Single and paired changes in a nanobody designed against a GTP cyclohydrolase 1 type 2 homolog

The target was a GTP cyclohydrolase 1 type 2 homolog from Bacteroidota.

Target sequence: MKIKEIVSALERFAPLPLQDGFDNAGLQIGLTDAEATGALLCLDVTEAVLDEAIALGFNLVVSHHPLIFKGYKSITGKDYVERCMLKAIKNDIVIYSAHTNLDNAEWG

Starting nanobody, numbered sequentially along the chain: QVQLVESGGALVQPGGSLRLSCAASGFSISDSVVRWYRQAPGKEREWVAGMVISTGTISYEDSVKGRFTISRDDARNTVYLQMNSLKPEDTAVYYCNVYYDDNYWGQGTQVTVSS

In silico complex, binder last:
């Protein structure tokens, strides 16, 4: 199953129509043509969450809150957001924000 | 210079045990994520086990749970994979992967389980 199929299913389950002007929900990092190996669900993306995904061999992280909330002119690891971006990219982890309640999702 | 060296692969009978080692040099493993992978002939490399060193969080692929144990020795900067109750299906080249500031791979060590 490709990651893009999982993202499509997430958007059917929890549509994005409630986004306001400050919300940056949806796909944030990564290429979705890869085969999914597993999904880790979290409230916020942190380096610890990404380390856990790496250890599990998972390539999808689905968060409630967006990781990326502003435009970036450079990505050099200056703050935790940039470090998370670099870690996800270097480990081929897709990050998707699903601004919705996923507490009862059974993901692998 | 960053290096990972796996060792401990051997030929063993079904039901046997092996301990693989992955010795790191050029960096400390204490803030890294360690994974073991394996690749059987003609197959894609597959994830076997992983550990977040800083927290001690450990995960295993379902077919090895209860038989394989990942561990570390921080003083030797080394990660281990203890493999018990080995089956012919465990035959593969085993690779250590460490993510520290990038992904580093060892050269692999051959494990063969055959009667």

All structures and binding outcomes reported here were computed, and none was measured.

The first mutant carried S59->W in the binder's CDR2, where the serine lay against target L56. Predicted affinity fell sharply from that of the starting design. The mutant could not be placed reliably on the target, perhaps because the bulky indole did not fit the loop as it then stood.

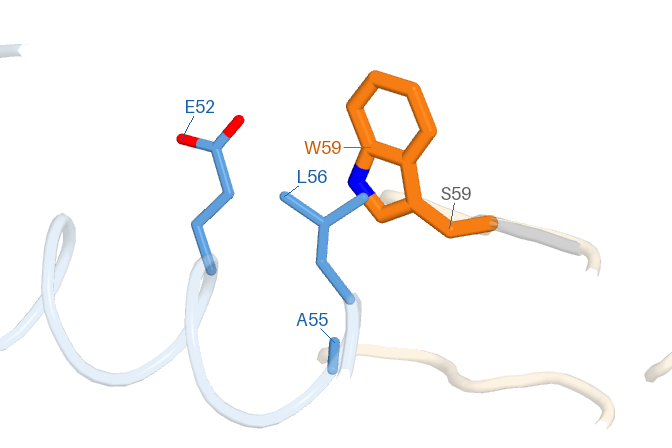
S59->W laid onto the starting pose near target E52, A55 and L56, with the old side chain gray, the new one orange and target residues blue. The close-ups each come from a single predicted structure, whose polar contacts are dashed; only those that persist from model to model count as bonds in the text.

The next mutant combined S59->W + Y99->F. Binder S59 touched target L56, while Y99 in CDR3 rested against target K87, K90 and N91. The modelled interaction was much weaker, with no dependable binding mode. Since the tryptophan alone had done the same, this revealed little about the phenylalanine.

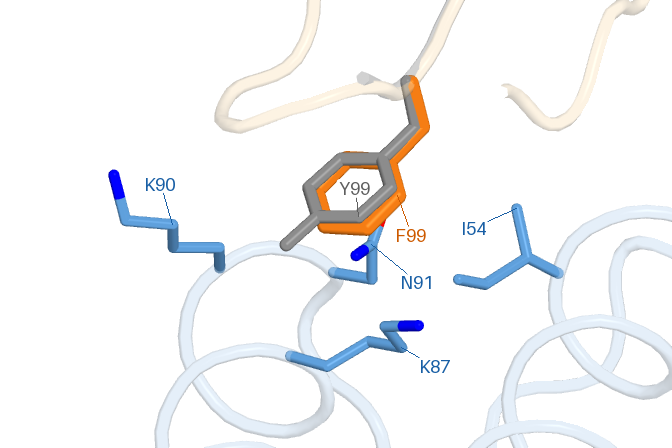
Y99->F laid onto the starting pose near target I54, K87, K90 and N91.

T57->R + I58->T altered neighbouring CDR2 residues, neither of which had a persistent target contact. Predicted affinity rose, and both changes were carried forward in the best design so far. Binder R57 formed a salt bridge with target E52, S59 gained a hydrogen bond to the backbone of target A55, and T58 made no lasting contact. A long, positive side chain reaching an acidic helix residue was a plausible cause, although neither change was tested alone.

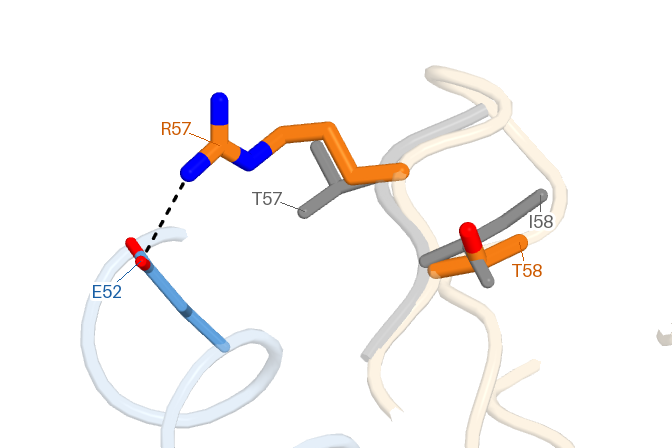
T57->R + I58->T with target E52.

D102->Y replaced the CDR3 aspartate that formed a salt bridge with target K90. The modelled interaction became far weaker than in the best design so far, and no trustworthy pose emerged. Lost charge pairing or the bulk of the ring could have been responsible.

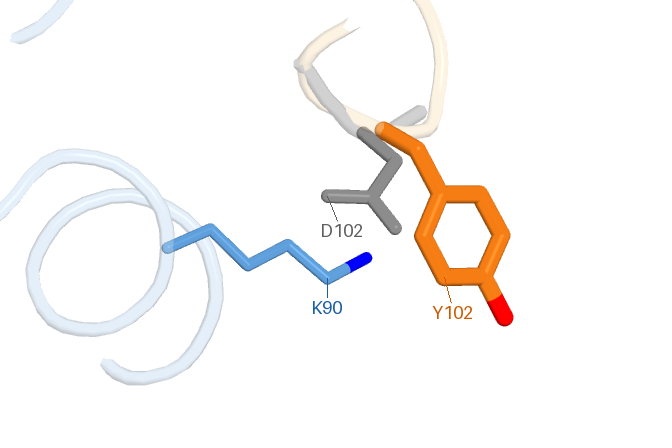
D102->Y with target K90.

With Y99->A, the binder ring lying against target K87, K90 and N91 was cut to a methyl group. Predicted affinity dropped steeply, and the binder's placement became uncertain. Alanine was probably too small to cover the hydrocarbon stems of the lysines as an aromatic ring could.

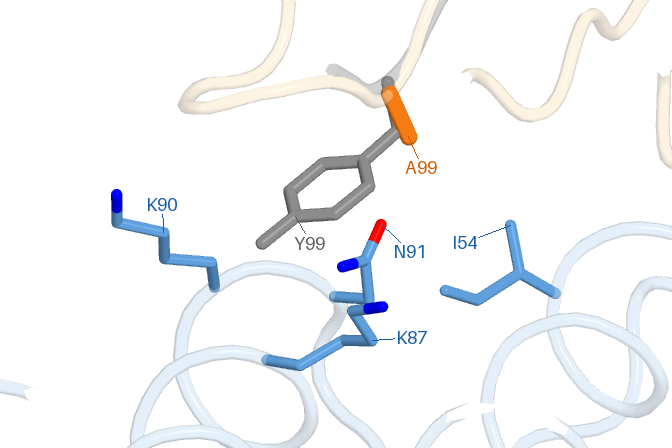
Y99->A with target I54, K87, K90 and N91.

S59->W was then made in the design containing R57 and T58, where the serine touched target L56 and hydrogen-bonded to the A55 backbone. The modelled interaction grew stronger, and this mutant became the best design so far. W59 gave up the hydrogen bond but spread across target E52, A55 and L56, while binder R35 gained contact with A55. The indole presumably buried more of this largely nonpolar helix end. The contrast with the first mutant suggested that the earlier CDR2 changes had helped to accommodate it.

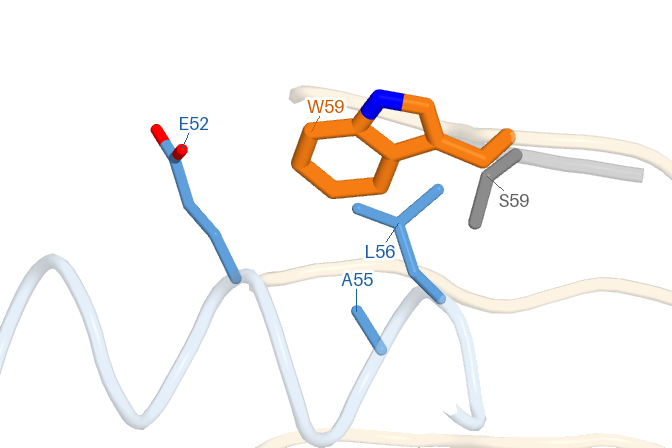
S59->W with target E52, A55 and L56.

In V33->Q + R57->K, the CDR1 valine had been nestled against target D51, I54 and A55, and the arginine had paired with target E52. Predicted affinity was far lower. Q33 still touched I54 and hydrogen-bonded to target N91, but no longer met D51 or A55. K57 held no lasting contact, and the bridge from binder D102 to target K90 disappeared. Glutamine may have been too long and polar for the site, or lysine a poorer partner for E52 than arginine; the two effects could not be separated.

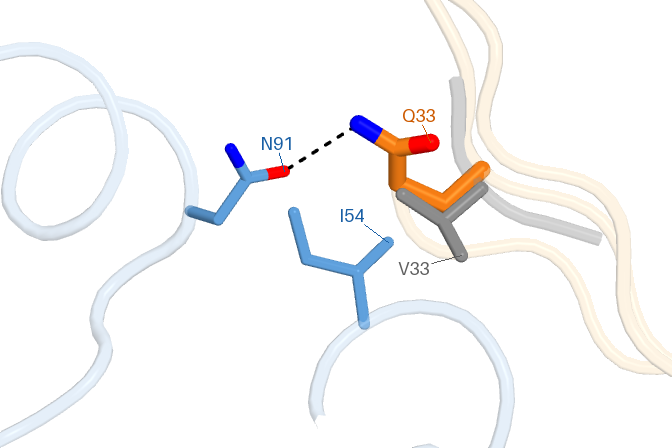
V33->Q with target I54 and N91, the old binder laid onto the new pose.

D102->R reversed the charge of the binder residue paired with target K90. Predicted affinity was essentially unchanged, and the change was not kept. R102 had no regular partner, and binder Y99 lost contact with K90. The salt bridge thus appeared dispensable with W59 present. The earlier result with tyrosine may have reflected ring shape or the absence of W59.

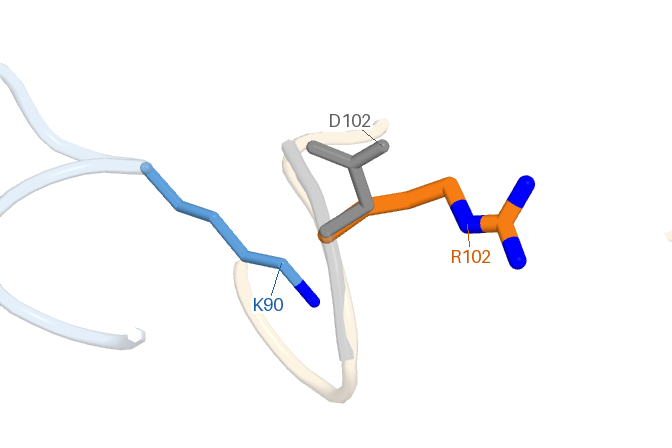
D102->R with target K90.

Another CDR2 mutant, G50->R + W59->M, changed a glycine that only grazed target A55 and the tryptophan covering target E52, A55 and L56. The modelled interaction weakened greatly, leaving no credible pose. Arginine may have crowded a space suited to glycine, or flexible methionine may have failed to replace the broad indole.

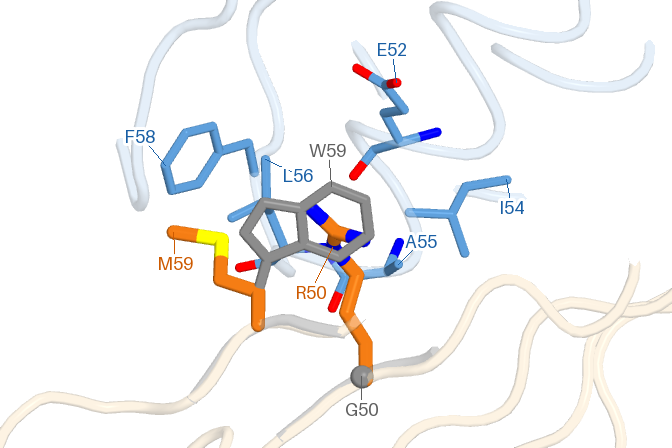
G50->R + W59->M laid onto the earlier pose near target E52, I54, A55, L56 and F58.

Y99->F removed the hydroxyl from a binder ring that by now touched target I54 as well as K87, K90 and N91. Predicted affinity held level, and the best design so far stood. F99 kept the same neighbours, although binder D102 lost its bridge to K90. Together with the alanine result, this suggested that the ring mattered more than its hydroxyl.

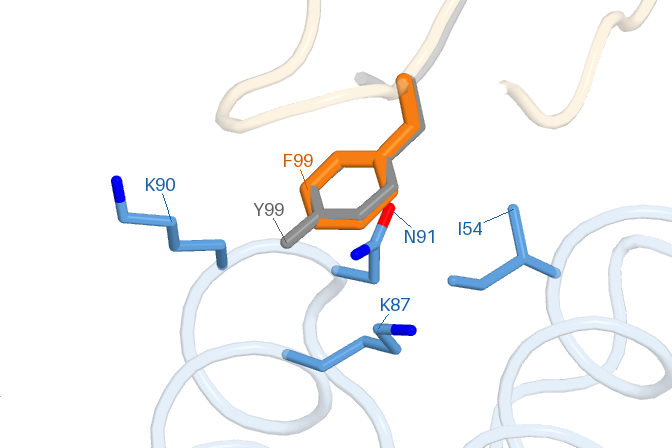
Y99->F with target I54, K87, K90 and N91.

D31->N + Y99->F neutralised a CDR1 aspartate with no stable target contact and again altered the ring against target I54, K87, K90 and N91. The modelled interaction stayed about as strong, and neither change was retained. N31 remained unengaged and F99 preserved the ring contacts, which probably explained the tolerance.

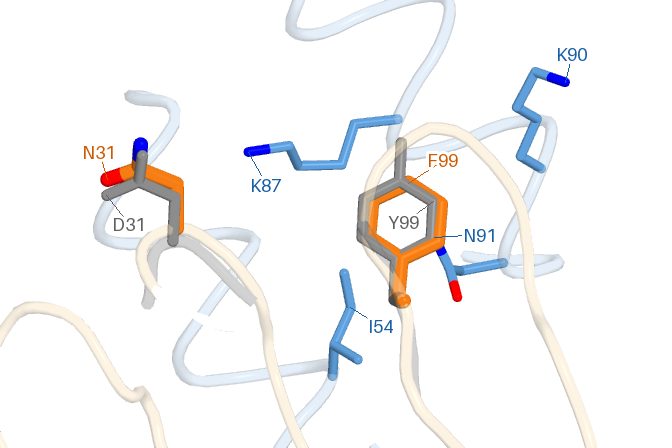
Y99->F from the mutant with D31->N, with target I54, K87, K90 and N91.

Within CDR3, Y99->F + D102->R changed both that ring and the aspartate paired with target K90. No appreciable shift in predicted affinity followed, so the pair was set aside. R102 found no consistent partner, and binder N103 lost its hydrogen bond to the K90 backbone. F99 still lay against target I54, K87, K90 and N91, suggesting that ring packing could sustain this region with fewer polar links.

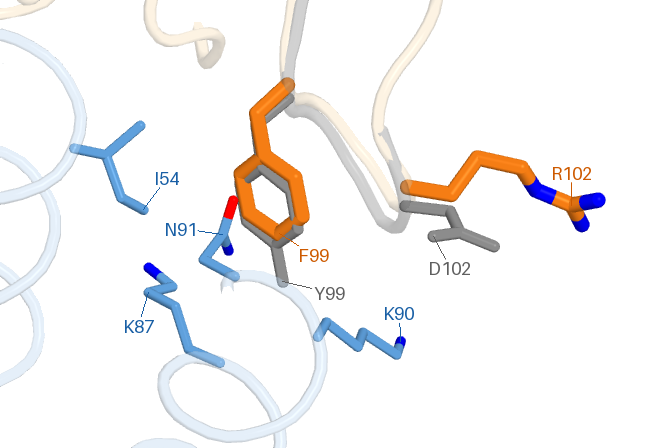
Y99->F + D102->R with target I54, K87, K90 and N91.

D31->N + D102->R replaced the binder's unengaged CDR1 aspartate and the one bridging to target K90. The modelled interaction was comparable to that of the best design so far, which remained in place. Neither new residue engaged the target persistently, and framework residue W47 lost contact with target G57. Neither negative charge seemed essential.

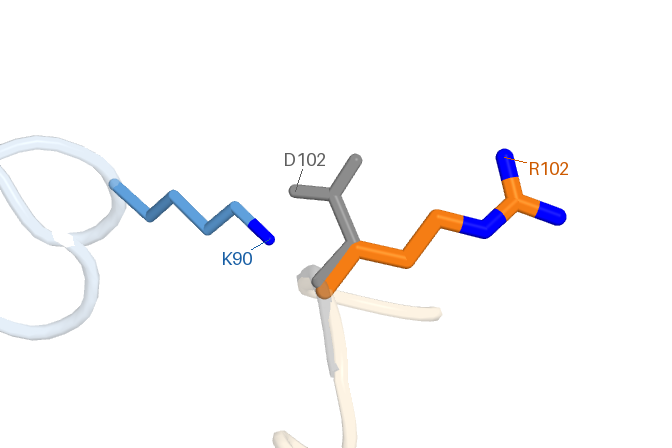
D102->R from the mutant with D31->N, with target K90.

D101->E lengthened a CDR3 residue whose backbone hydrogen-bonded to target K90. Predicted affinity hardly moved, and the aspartate was kept. E101 only brushed K90, so the hydrogen bond had probably contributed little.

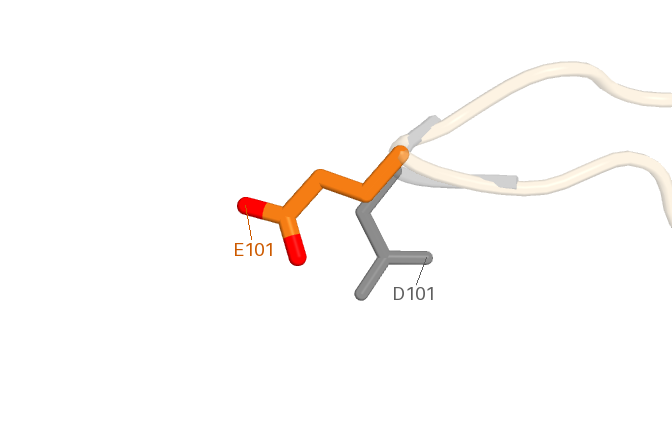
D101->E, with no target residue close enough to be drawn.

R35->V + D102->K shortened a CDR1 arginine lying against target I54 and A55 and replaced the acidic partner of target K90. A large fall in predicted affinity resulted, with no well-defined pose. Because a positive arginine had been tolerated at binder position 102, lost packing by the long R35 side chain was the likelier cause, though the lysine could not be excluded.

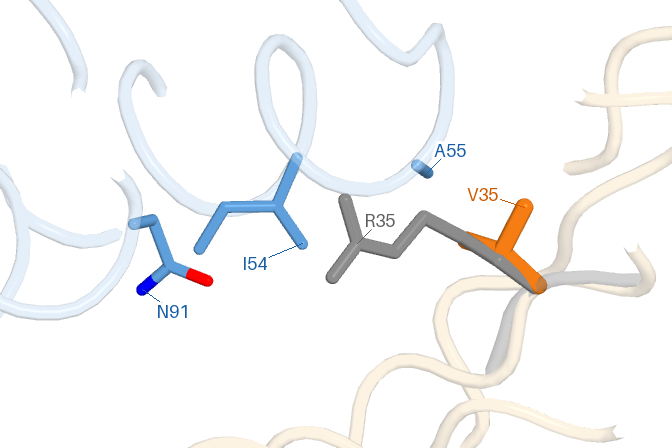
R35->V laid onto the earlier pose near target I54, A55 and N91.

I53->L + W59->S changed a CDR2 isoleucine with no sustained contact and the tryptophan over target E52, A55 and L56. The modelled interaction got weaker, and the mutant was dropped. L53 stayed unengaged, while S59 touched L56 and restored the hydrogen bond to the A55 backbone. Binder R35 lost A55 but hydrogen-bonded to target N91, and D102 gained packing against target K90. These gains apparently did not replace the indole's coverage, although an effect of L53 remained possible.

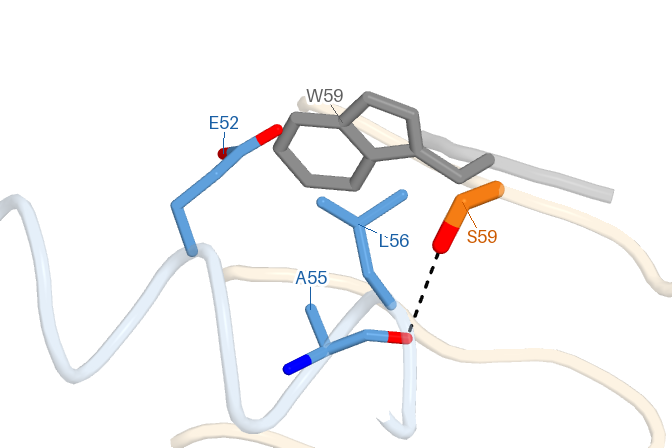
W59->S with target E52, A55 and L56.

D31->N was also made alone, at the CDR1 position lacking a stable target contact. Predicted affinity remained much the same, and the change was not adopted. N31 likewise found no partner, consistent with a site outside the interface.

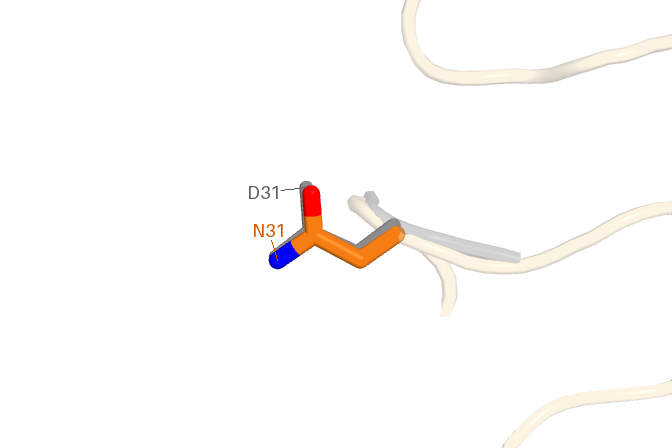
D31->N, with no target residue close enough to be drawn.

The best design overall carried T57->R + I58->T + S59->W. Its predicted affinity was far above that of the starting nanobody, and its modelled interface was of moderate confidence.

Final sequence: QVQLVESGGALVQPGGSLRLSCAASGFSISDSVVRWYRQAPGKEREWVAGMVISTGRTWYEDSVKGRFTISRDDARNTVYLQMNSLKPEDTAVYYCNVYYDDNYWGQGTQVTVSS

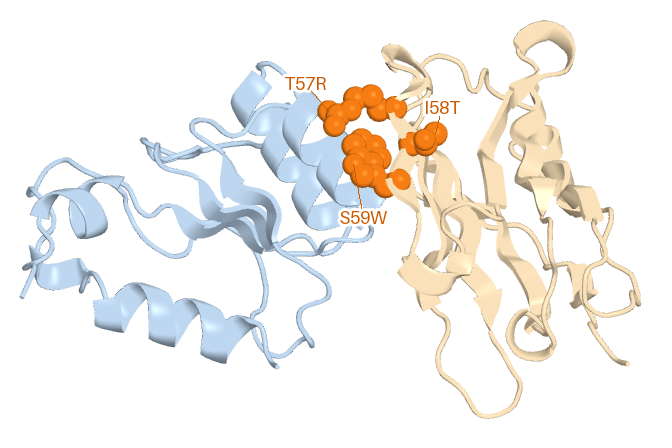
The final complex, with the target pale blue, the binder pale orange and side chains differing from the start shown as orange spheres.

The predictions favored a binder that covered the target helix from D51 to L56 and the adjacent K87, K90 and N91. On the first patch, they favored arginine at binder position 57 to pair with E52, and tryptophan at 59 to cover E52, A55 and L56, the latter only once R57 and T58 were present. Compact, nonpolar V33, the long side chain of R35, V52 against target D51 and W47 against target A55 to G57 completed this face, though none was varied alone. On the second patch, they favored an aromatic ring at binder position 99, either tyrosine or phenylalanine, with the polar contacts from positions 101 to 103 appearing secondary. The predictions weighed against alanine at 99 and, in the one background tested, tyrosine at 102. They also disfavored paired changes that removed W59, shortened R35, enlarged G50, or replaced V33 and R57 with glutamine and lysine.